# Substitutions in a nanobody designed against a bacterial YlxP-like protein

Target, the YlxP-like protein: MKNNTCIIGSLVFEIEIPDAFSLKEKRRVLNSLKTKIKNKFNVSISEIGEKDIWNRSVLAVVTVSDSRNFVDEILQKVVNFFENFAYINILSIREEIL

Starting nanobody, numbered sequentially: QVQLVESGGGSVQAGGSLRLSCAASGSVSSIKAMGWFRQAPGKEREGVAALTSSGVTTYYADSVKGRFTVSLDNAKNTVYLQMNSLKPEDTALYYCAANRRFIQLPPRPEDIDYWGQGTQVTVSA

Predicted starting complex, target first:
Amino acid sequence: MKNNTCIIGSLVFEIEIPDAFSLKEKRRVLNSLKTKIKNKFNVSISEIGEKDIWNRSVLAVVTVSDSRNFVDEILQKVVNFFENFAYINILSIREEIL
Amino acid sequence: QVQLVESGGGSVQAGGSLRLSCAASGSVSSIKAMGWFRQAPGKEREGVAALTSSGVTTYYADSVKGRFTVSLDNAKNTVYLQMNSLKPEDTALYYCAANRRFIQLPPRPEDIDYWGQGTQVTVSA
């Protein structure tokens, strides 16, 4: 018998940073994005791939709640934030809810 | 459940244009991405174009870039594929597709939640 509900949601973004021409410039864009995401949403965010490529990145975002509806809402808002973040182009989005 | 109904297929000479439509009905608020696949005889079904329901993130296969445009009318829950400068190689059965989750792009047929019945596009030399 389960007494606690734990819903885990994740997004994996593959992105392009067209105006970055060095890893330093890429890091500046990513740090801005990560900081704004963490300040606005209750999520964890990390770069998980293409770390050595100055105009590309793979970012993972994870959240947890006792409500499937809240997880789904947060994930949708994060996608909207990424889609409106001016310094990146989204190449791929993969969503999972566990 | 989501139901997808394609229309707009037909025959055209090379260089011509066609516009495909796909009307979605049912639980349409659950759809996060829509798009188009095609399948030519003897070939595997391949992704042609797709977009998020916001319309912001799009995908086009290399073979159609610059010639095809995918768009969405949220008021009508209808996705369109404008196909210009058509070539005989574009001849295929075109399927509308929709998904309840964001999936990796380019999209794969095995990851699709809902399919339309398909509409035939034939391009003669």

All structures and effects on binding described here were computed, not measured in experiments.

## Q104V

The binder's Q104, in CDR3, only grazed the target strand at S92, I93 and R94. Replacing it with valine gave a predicted gain, and this variant became the parent. V104 formed a main-chain hydrogen bond with target I93, while the binder's R101 gained a salt bridge to E96 and no longer lay near the like-charged R68. Better strand pairing and charge placement may have outweighed some lost packing.

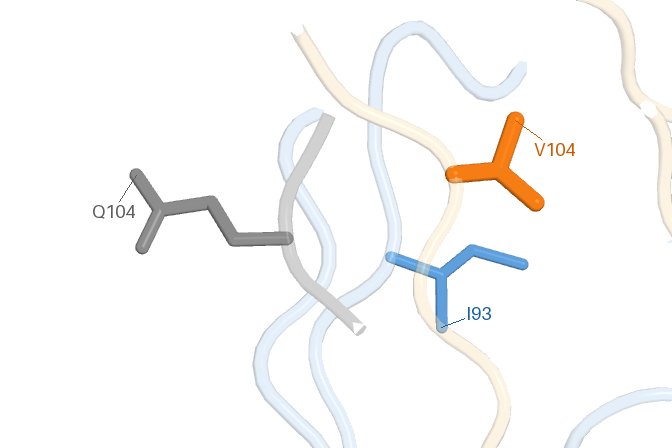
Q104V beside target I93, with the old binder laid onto the new pose (old side chain gray, new one orange, target residues blue). These views use one predicted model apiece and draw its polar contacts as dashes; a bond that most other predictions lack is treated as absent in the text.

## N99S and V104G

In the parent's CDR3, N99 had no steady target contact and V104 paired with the backbone of I93. Serine and glycine in their places brought a predicted loss. G104 kept the pairing and S99 still made no steady contact, but the binder's L105 left target R94. With other contacts gained, the cause was unclear.

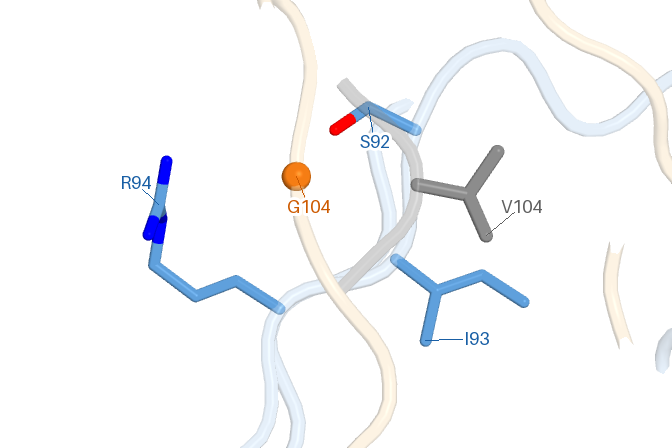
V104G with target S92, I93 and R94.

## F102S

The binder's CDR3 residue F102 packed against target Q76, V79 and E95 and hydrogen-bonded to E95 through its backbone. Serine left predicted binding essentially unchanged, and the parent was retained. S102 packed only on E95, but neighbouring I103 took over the V79 contact and the main-chain pairing with E95, which probably compensated.

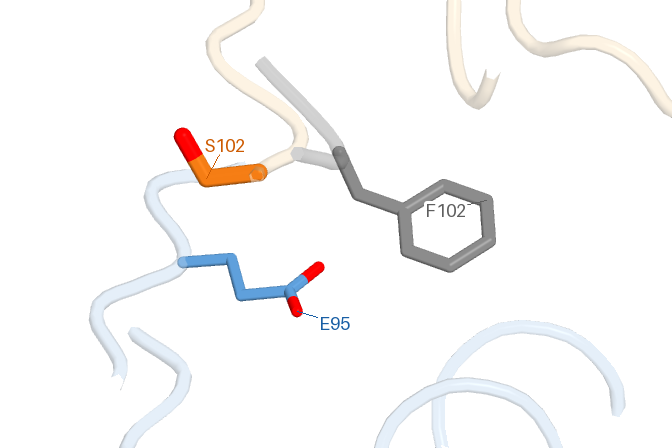
F102S beside target E95, with the old binder laid onto the new pose.

## F102Y and L105F

Tyrosine replaced the binder's F102, which lay against Q76, V79 and E95, and phenylalanine replaced L105, a CDR3 residue resting on R94. Neither a gain nor a loss was predicted, so the parent stood. Y102 preserved the old contacts and added I93, while F105 added S92. Both larger side chains apparently fitted, without net benefit.

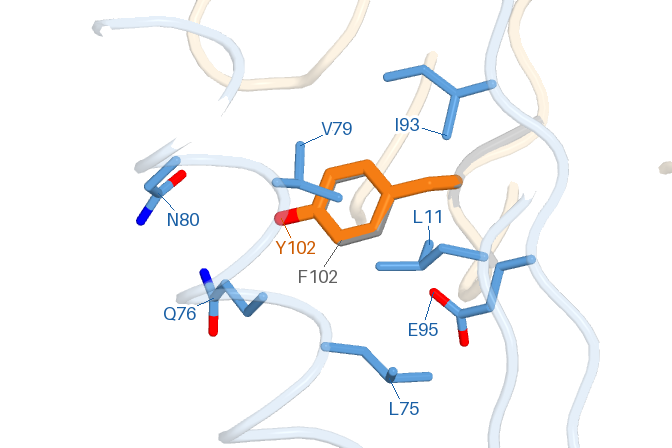
F102Y among target residues including Q76, V79, I93 and E95.

## R101Y

The binder's R101, in CDR3, packed on target E95 and formed a salt bridge with E96. Its substitution by tyrosine caused a large predicted loss. Y101 packed on E95 and I97, but the salt bridge was gone, as was the contact of binder L105 with R94. A neutral ring was probably a poor replacement for positive charge beside two glutamates.

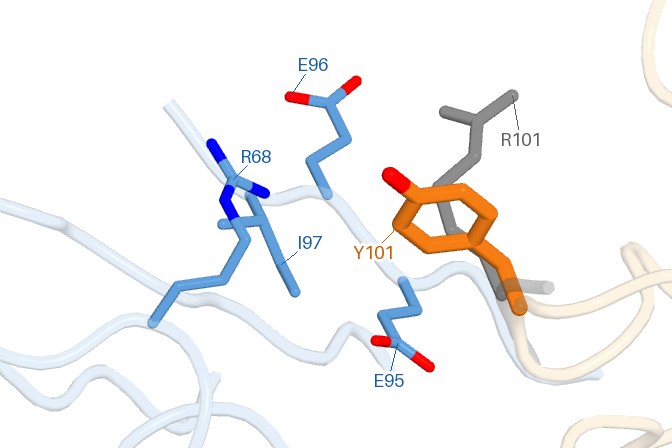
R101Y with target R68, E95, E96 and I97.

## S54E

In CDR2, the binder's S54 hydrogen-bonded to E83 on a target helix. With glutamate there, the predicted loss was large, and the complex could not be modelled reliably. The substitution probably traded a hydrogen-bond donor for repulsion between two carboxylates.

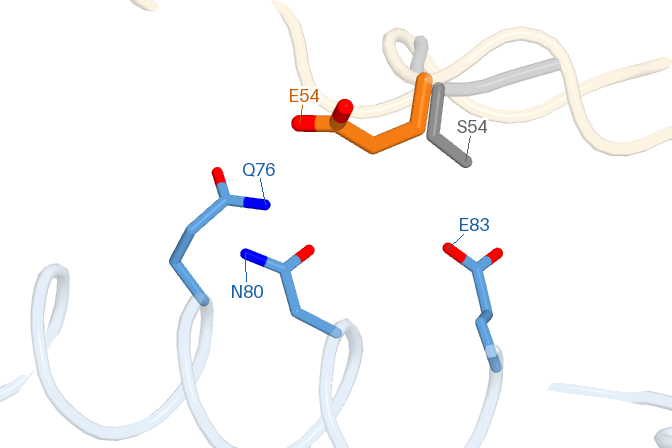
S54E near target Q76, N80 and E83, with the variant laid onto the parent's pose.

## V104W

Tryptophan was introduced in place of the binder's V104, the main-chain partner of target I93. A predicted loss followed. W104 hardly reached I93, and the binder also lost the pairing of F102 with E95 and the salt bridge from R101 to E96. The bulky ring may have disturbed the loop's alignment along the strand.

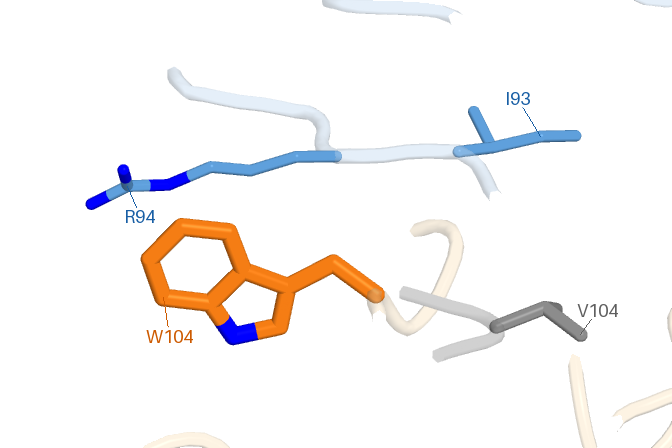
V104W with target I93 and R94.

## F102D and R108W

Aspartate replaced the binder's F102, which contacted Q76, V79 and E95, and tryptophan replaced R108, a CDR3 residue close to the like-charged target R94. The pair produced a large predicted loss, with no dependable pose. A carboxylate between V79 and E95 would plausibly be unfavourable, although its effect could not be separated from that of W108.

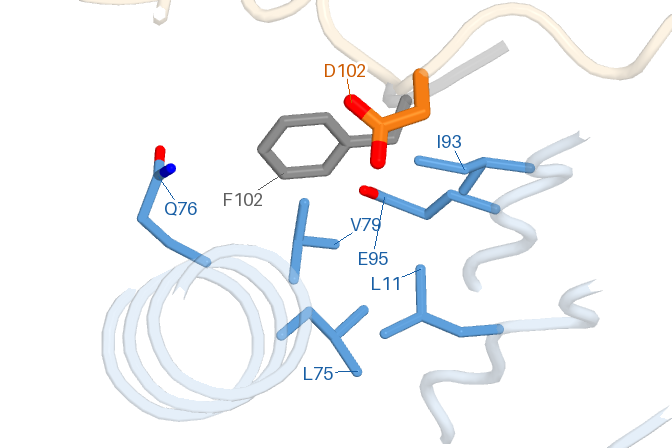
F102D near target Q76, V79, I93 and E95, with the variant laid onto the parent's pose.

## T57H and R101Y

The binder's CDR2 residue T57 hydrogen-bonded to E83 and packed on I90 and I93, while R101 bridged to E96. Changing them to histidine and tyrosine led to a large predicted loss and left the binding position uncertain. Because R101Y had been costly alone, this variant said little about histidine itself.

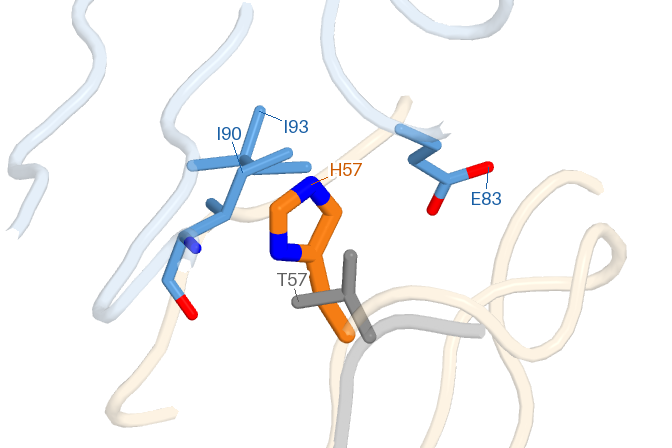
T57H near target E83, I90 and I93, with the variant laid onto the parent's pose.

## S53T and F102S

This variant combined threonine at the binder's S53, a CDR2 position without steady target contact, with serine at F102, which lay on Q76, V79 and E95. The predicted loss was large. The pose shifted, S102 only brushed E95, and the main-chain bond from V104 to target I93 disappeared. Since F102S alone had been neutral, S53T or the combination was implicated, although T53 itself made no steady contact.

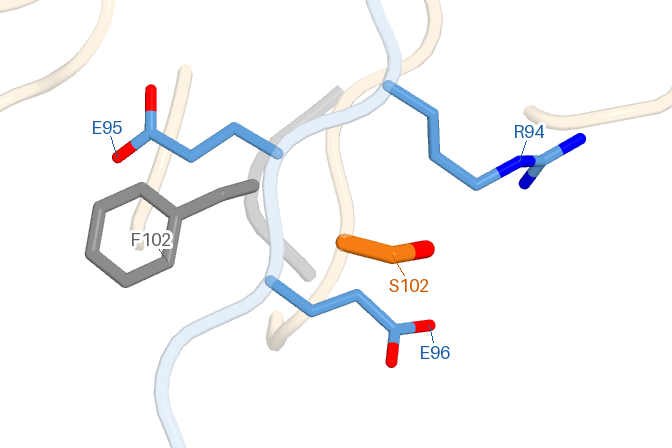
F102S near target R94, E95 and E96, with the old binder laid onto the new pose.

## F102W and I103L

The binder's F102, bonded to the E95 backbone, became tryptophan, and adjacent I103, lightly touching target residues 93 to 95, became leucine. Together they incurred a large predicted loss. W102 packed on Q76, V79, I93 and E95 but lacked the hydrogen bonds, L103 remained in marginal contact, and R101 lost E95 and E96. Either substitution could have displaced the loop.

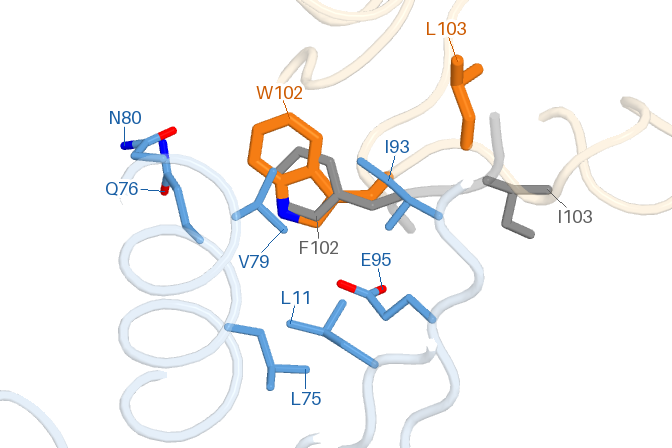
F102W and I103L with target residues including Q76, V79, I93 and E95.

## K32R, N99S and F102Y

In CDR1, the binder's K32 formed salt bridges with target D72 and E95. It became arginine, alongside serine at the non-contacting N99 and tyrosine at F102, which faced Q76, V79 and E95. The result was a predicted gain, and all three substitutions entered the parent. R32 merely skimmed D72 and Q76, S99 made no steady contact, and Y102 reproduced the phenylalanine's contacts. The binder's I103 gained packing on R94, but the contacts did not readily explain the gain, and no substitution could be credited individually.

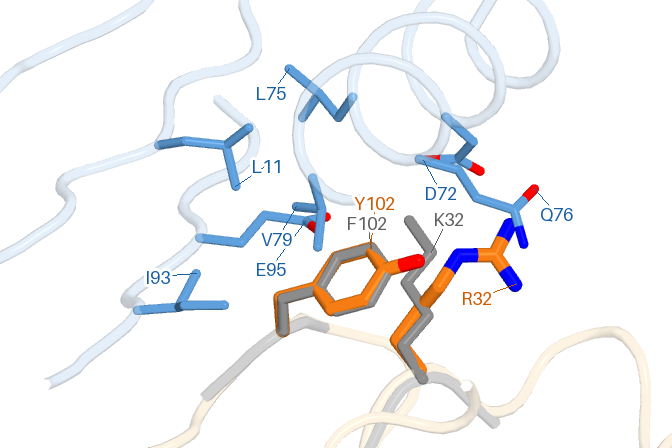
F102Y and K32R with target residues including D72, Q76, V79 and E95.

## V104M and D111T

Within CDR3, the parent's V104 paired with target I93 and D111 formed a salt bridge with R94. Methionine and threonine at these positions registered a predicted loss. M104 kept the pairing and added packing on I93, whereas T111 had no steady contact. Losing the salt bridge was a plausible cause, though neither substitution was tested alone.

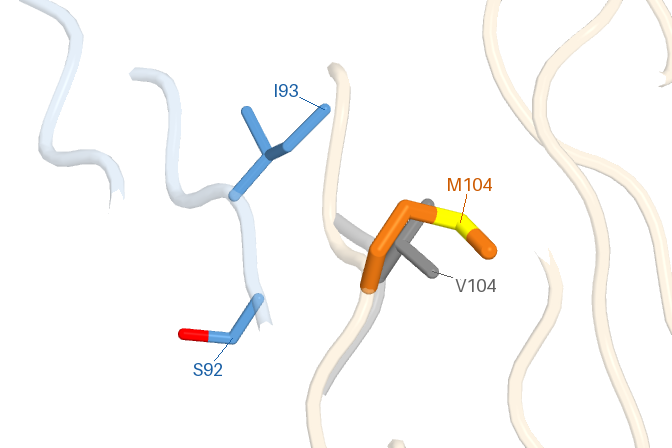
V104M with target S92 and I93.

## R32G, T52A and T57I

The binder's R32 lightly touched D72 and Q76, its CDR2 residues T52 and T57 both hydrogen-bonded to E83, and T57 also packed on I90 and I93. Glycine, alanine and isoleucine, respectively, gave a large predicted loss, and no trustworthy pose emerged. Removing two hydroxyls from around the target's E83 was a likely cause, though R32G may have contributed.

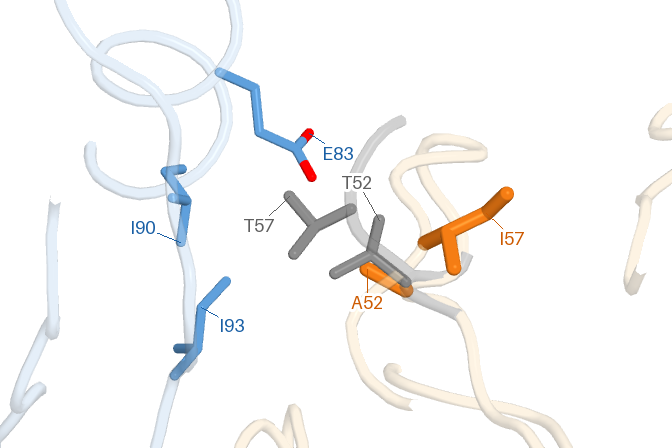
T57I and T52A near target E83, I90 and I93, with the variant laid onto the parent's pose.

## V104G and L105Y

Glycine replaced the binder's V104, paired with target I93, and tyrosine replaced L105, packed on R94. This variant showed a predicted gain and became the parent. G104 retained the pairing, while Y105 packed on S92 and hydrogen-bonded to it through its backbone. Glycine had earlier accompanied a loss, so the benefit may have depended on the tyrosine or on the altered parent.

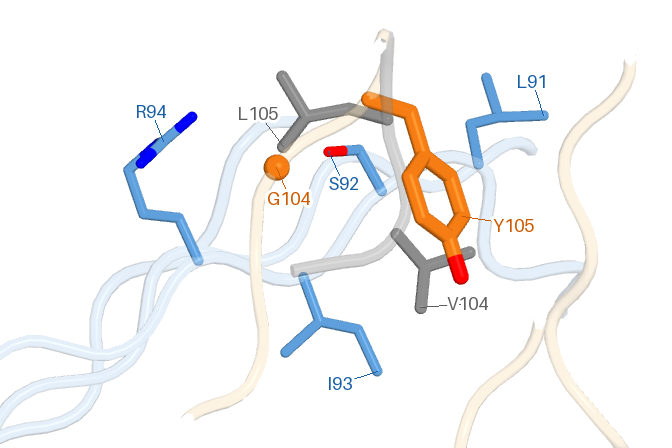
V104G and L105Y along target L91 to R94, with the old binder laid onto the new pose.

## T57Y and Y102L

The binder's T57, contacting E83, I90 and I93, was changed to tyrosine, and Y102, contacting V79, I93 and E95, to leucine. A large loss was predicted, and the binder could not be placed with confidence. Tyrosine may have been too large for the threonine's site, but position 57 was never varied alone.

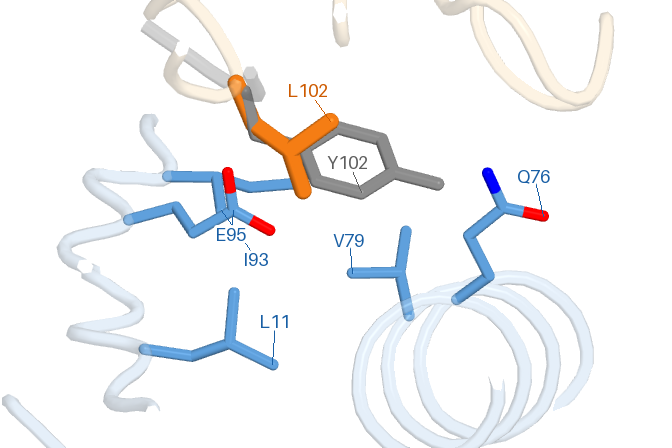
Y102L near target Q76, V79, I93 and E95, with the variant laid onto the parent's pose.

## R32Q, Y102W and I103G

In the parent, R32 packed on target Q76, Y102 lay on V79, I93 and E95, and I103 paired with the I93 backbone. Glutamine, tryptophan and glycine, respectively, resulted in a large predicted loss. Q32 and W102 both hydrogen-bonded to Q76, but W102 lost the main-chain pairing with E95 and G103 scarcely touched the target. Y105 replaced G104 as a partner of I93, suggesting that the loop had slipped along the strand.

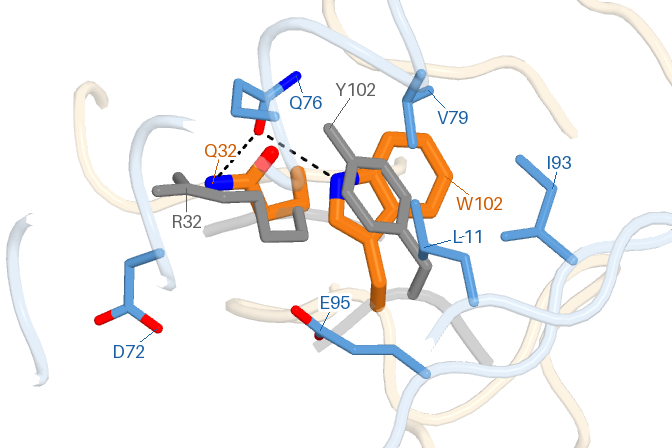
Y102W and R32Q with target residues including D72, Q76, V79 and E95.

## I103A

Alanine alone replaced the binder's I103, which paired with the backbone of target I93. The predicted loss was large. A103 hydrogen-bonded to R94 instead, and the binder's T57 lost its packing on I93. Isoleucine's branched, strand-favouring side chain may have held the loop in register, consistent with the losses in variants carrying leucine or glycine here.

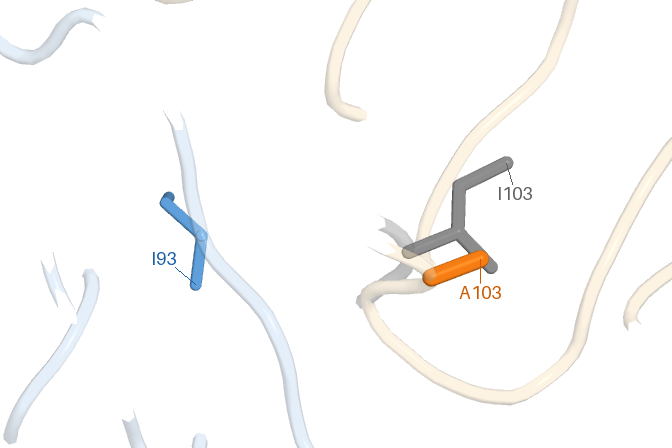
I103A beside target I93.

## What the target favoured

The best design carried K32R, N99S, F102Y, V104G and L105Y, and showed a large predicted gain over the start, with a confidently modelled interface.

Its sequence was: QVQLVESGGGSVQAGGSLRLSCAASGSVSSIRAMGWFRQAPGKEREGVAALTSSGVTTYYADSVKGRFTVSLDNAKNTVYLQMNSLKPEDTALYYCAASRRYIGYPPRPEDIDYWGQGTQVTVSA

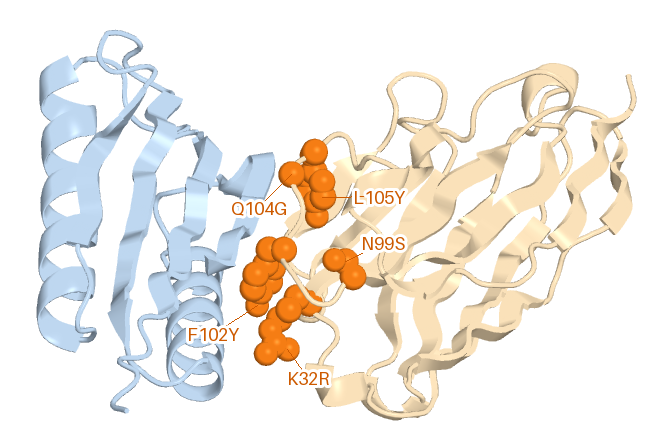
The final complex, with the target pale blue, the binder pale orange and side chains that differ from the start as orange spheres.

The predictions favoured a binder that gripped two sites. At the target's E83, they favoured small hydroxyl side chains at CDR2 positions 52, 54 and 57, with T57 also packing on I90 and I93. Along the target strand from S92 to E95, they favoured main-chain hydrogen bonds from CDR3 positions 102 to 105. This arrangement fared best with phenylalanine or tyrosine over V79 at 102, although serine was tolerated alone, with isoleucine at 103, and with valine at 104 or glycine followed by tyrosine. Complementary charges flanked it: binder R101 beside E95 and E96 and, less certainly, D111 beside R94.

Single substitutions argued against an acid at binder position 54, tyrosine at 101, alanine at 103 and tryptophan at 104. Combined substitutions suggested, more tentatively, avoiding larger residues at 53 and 57, and tryptophan or aspartate at 102.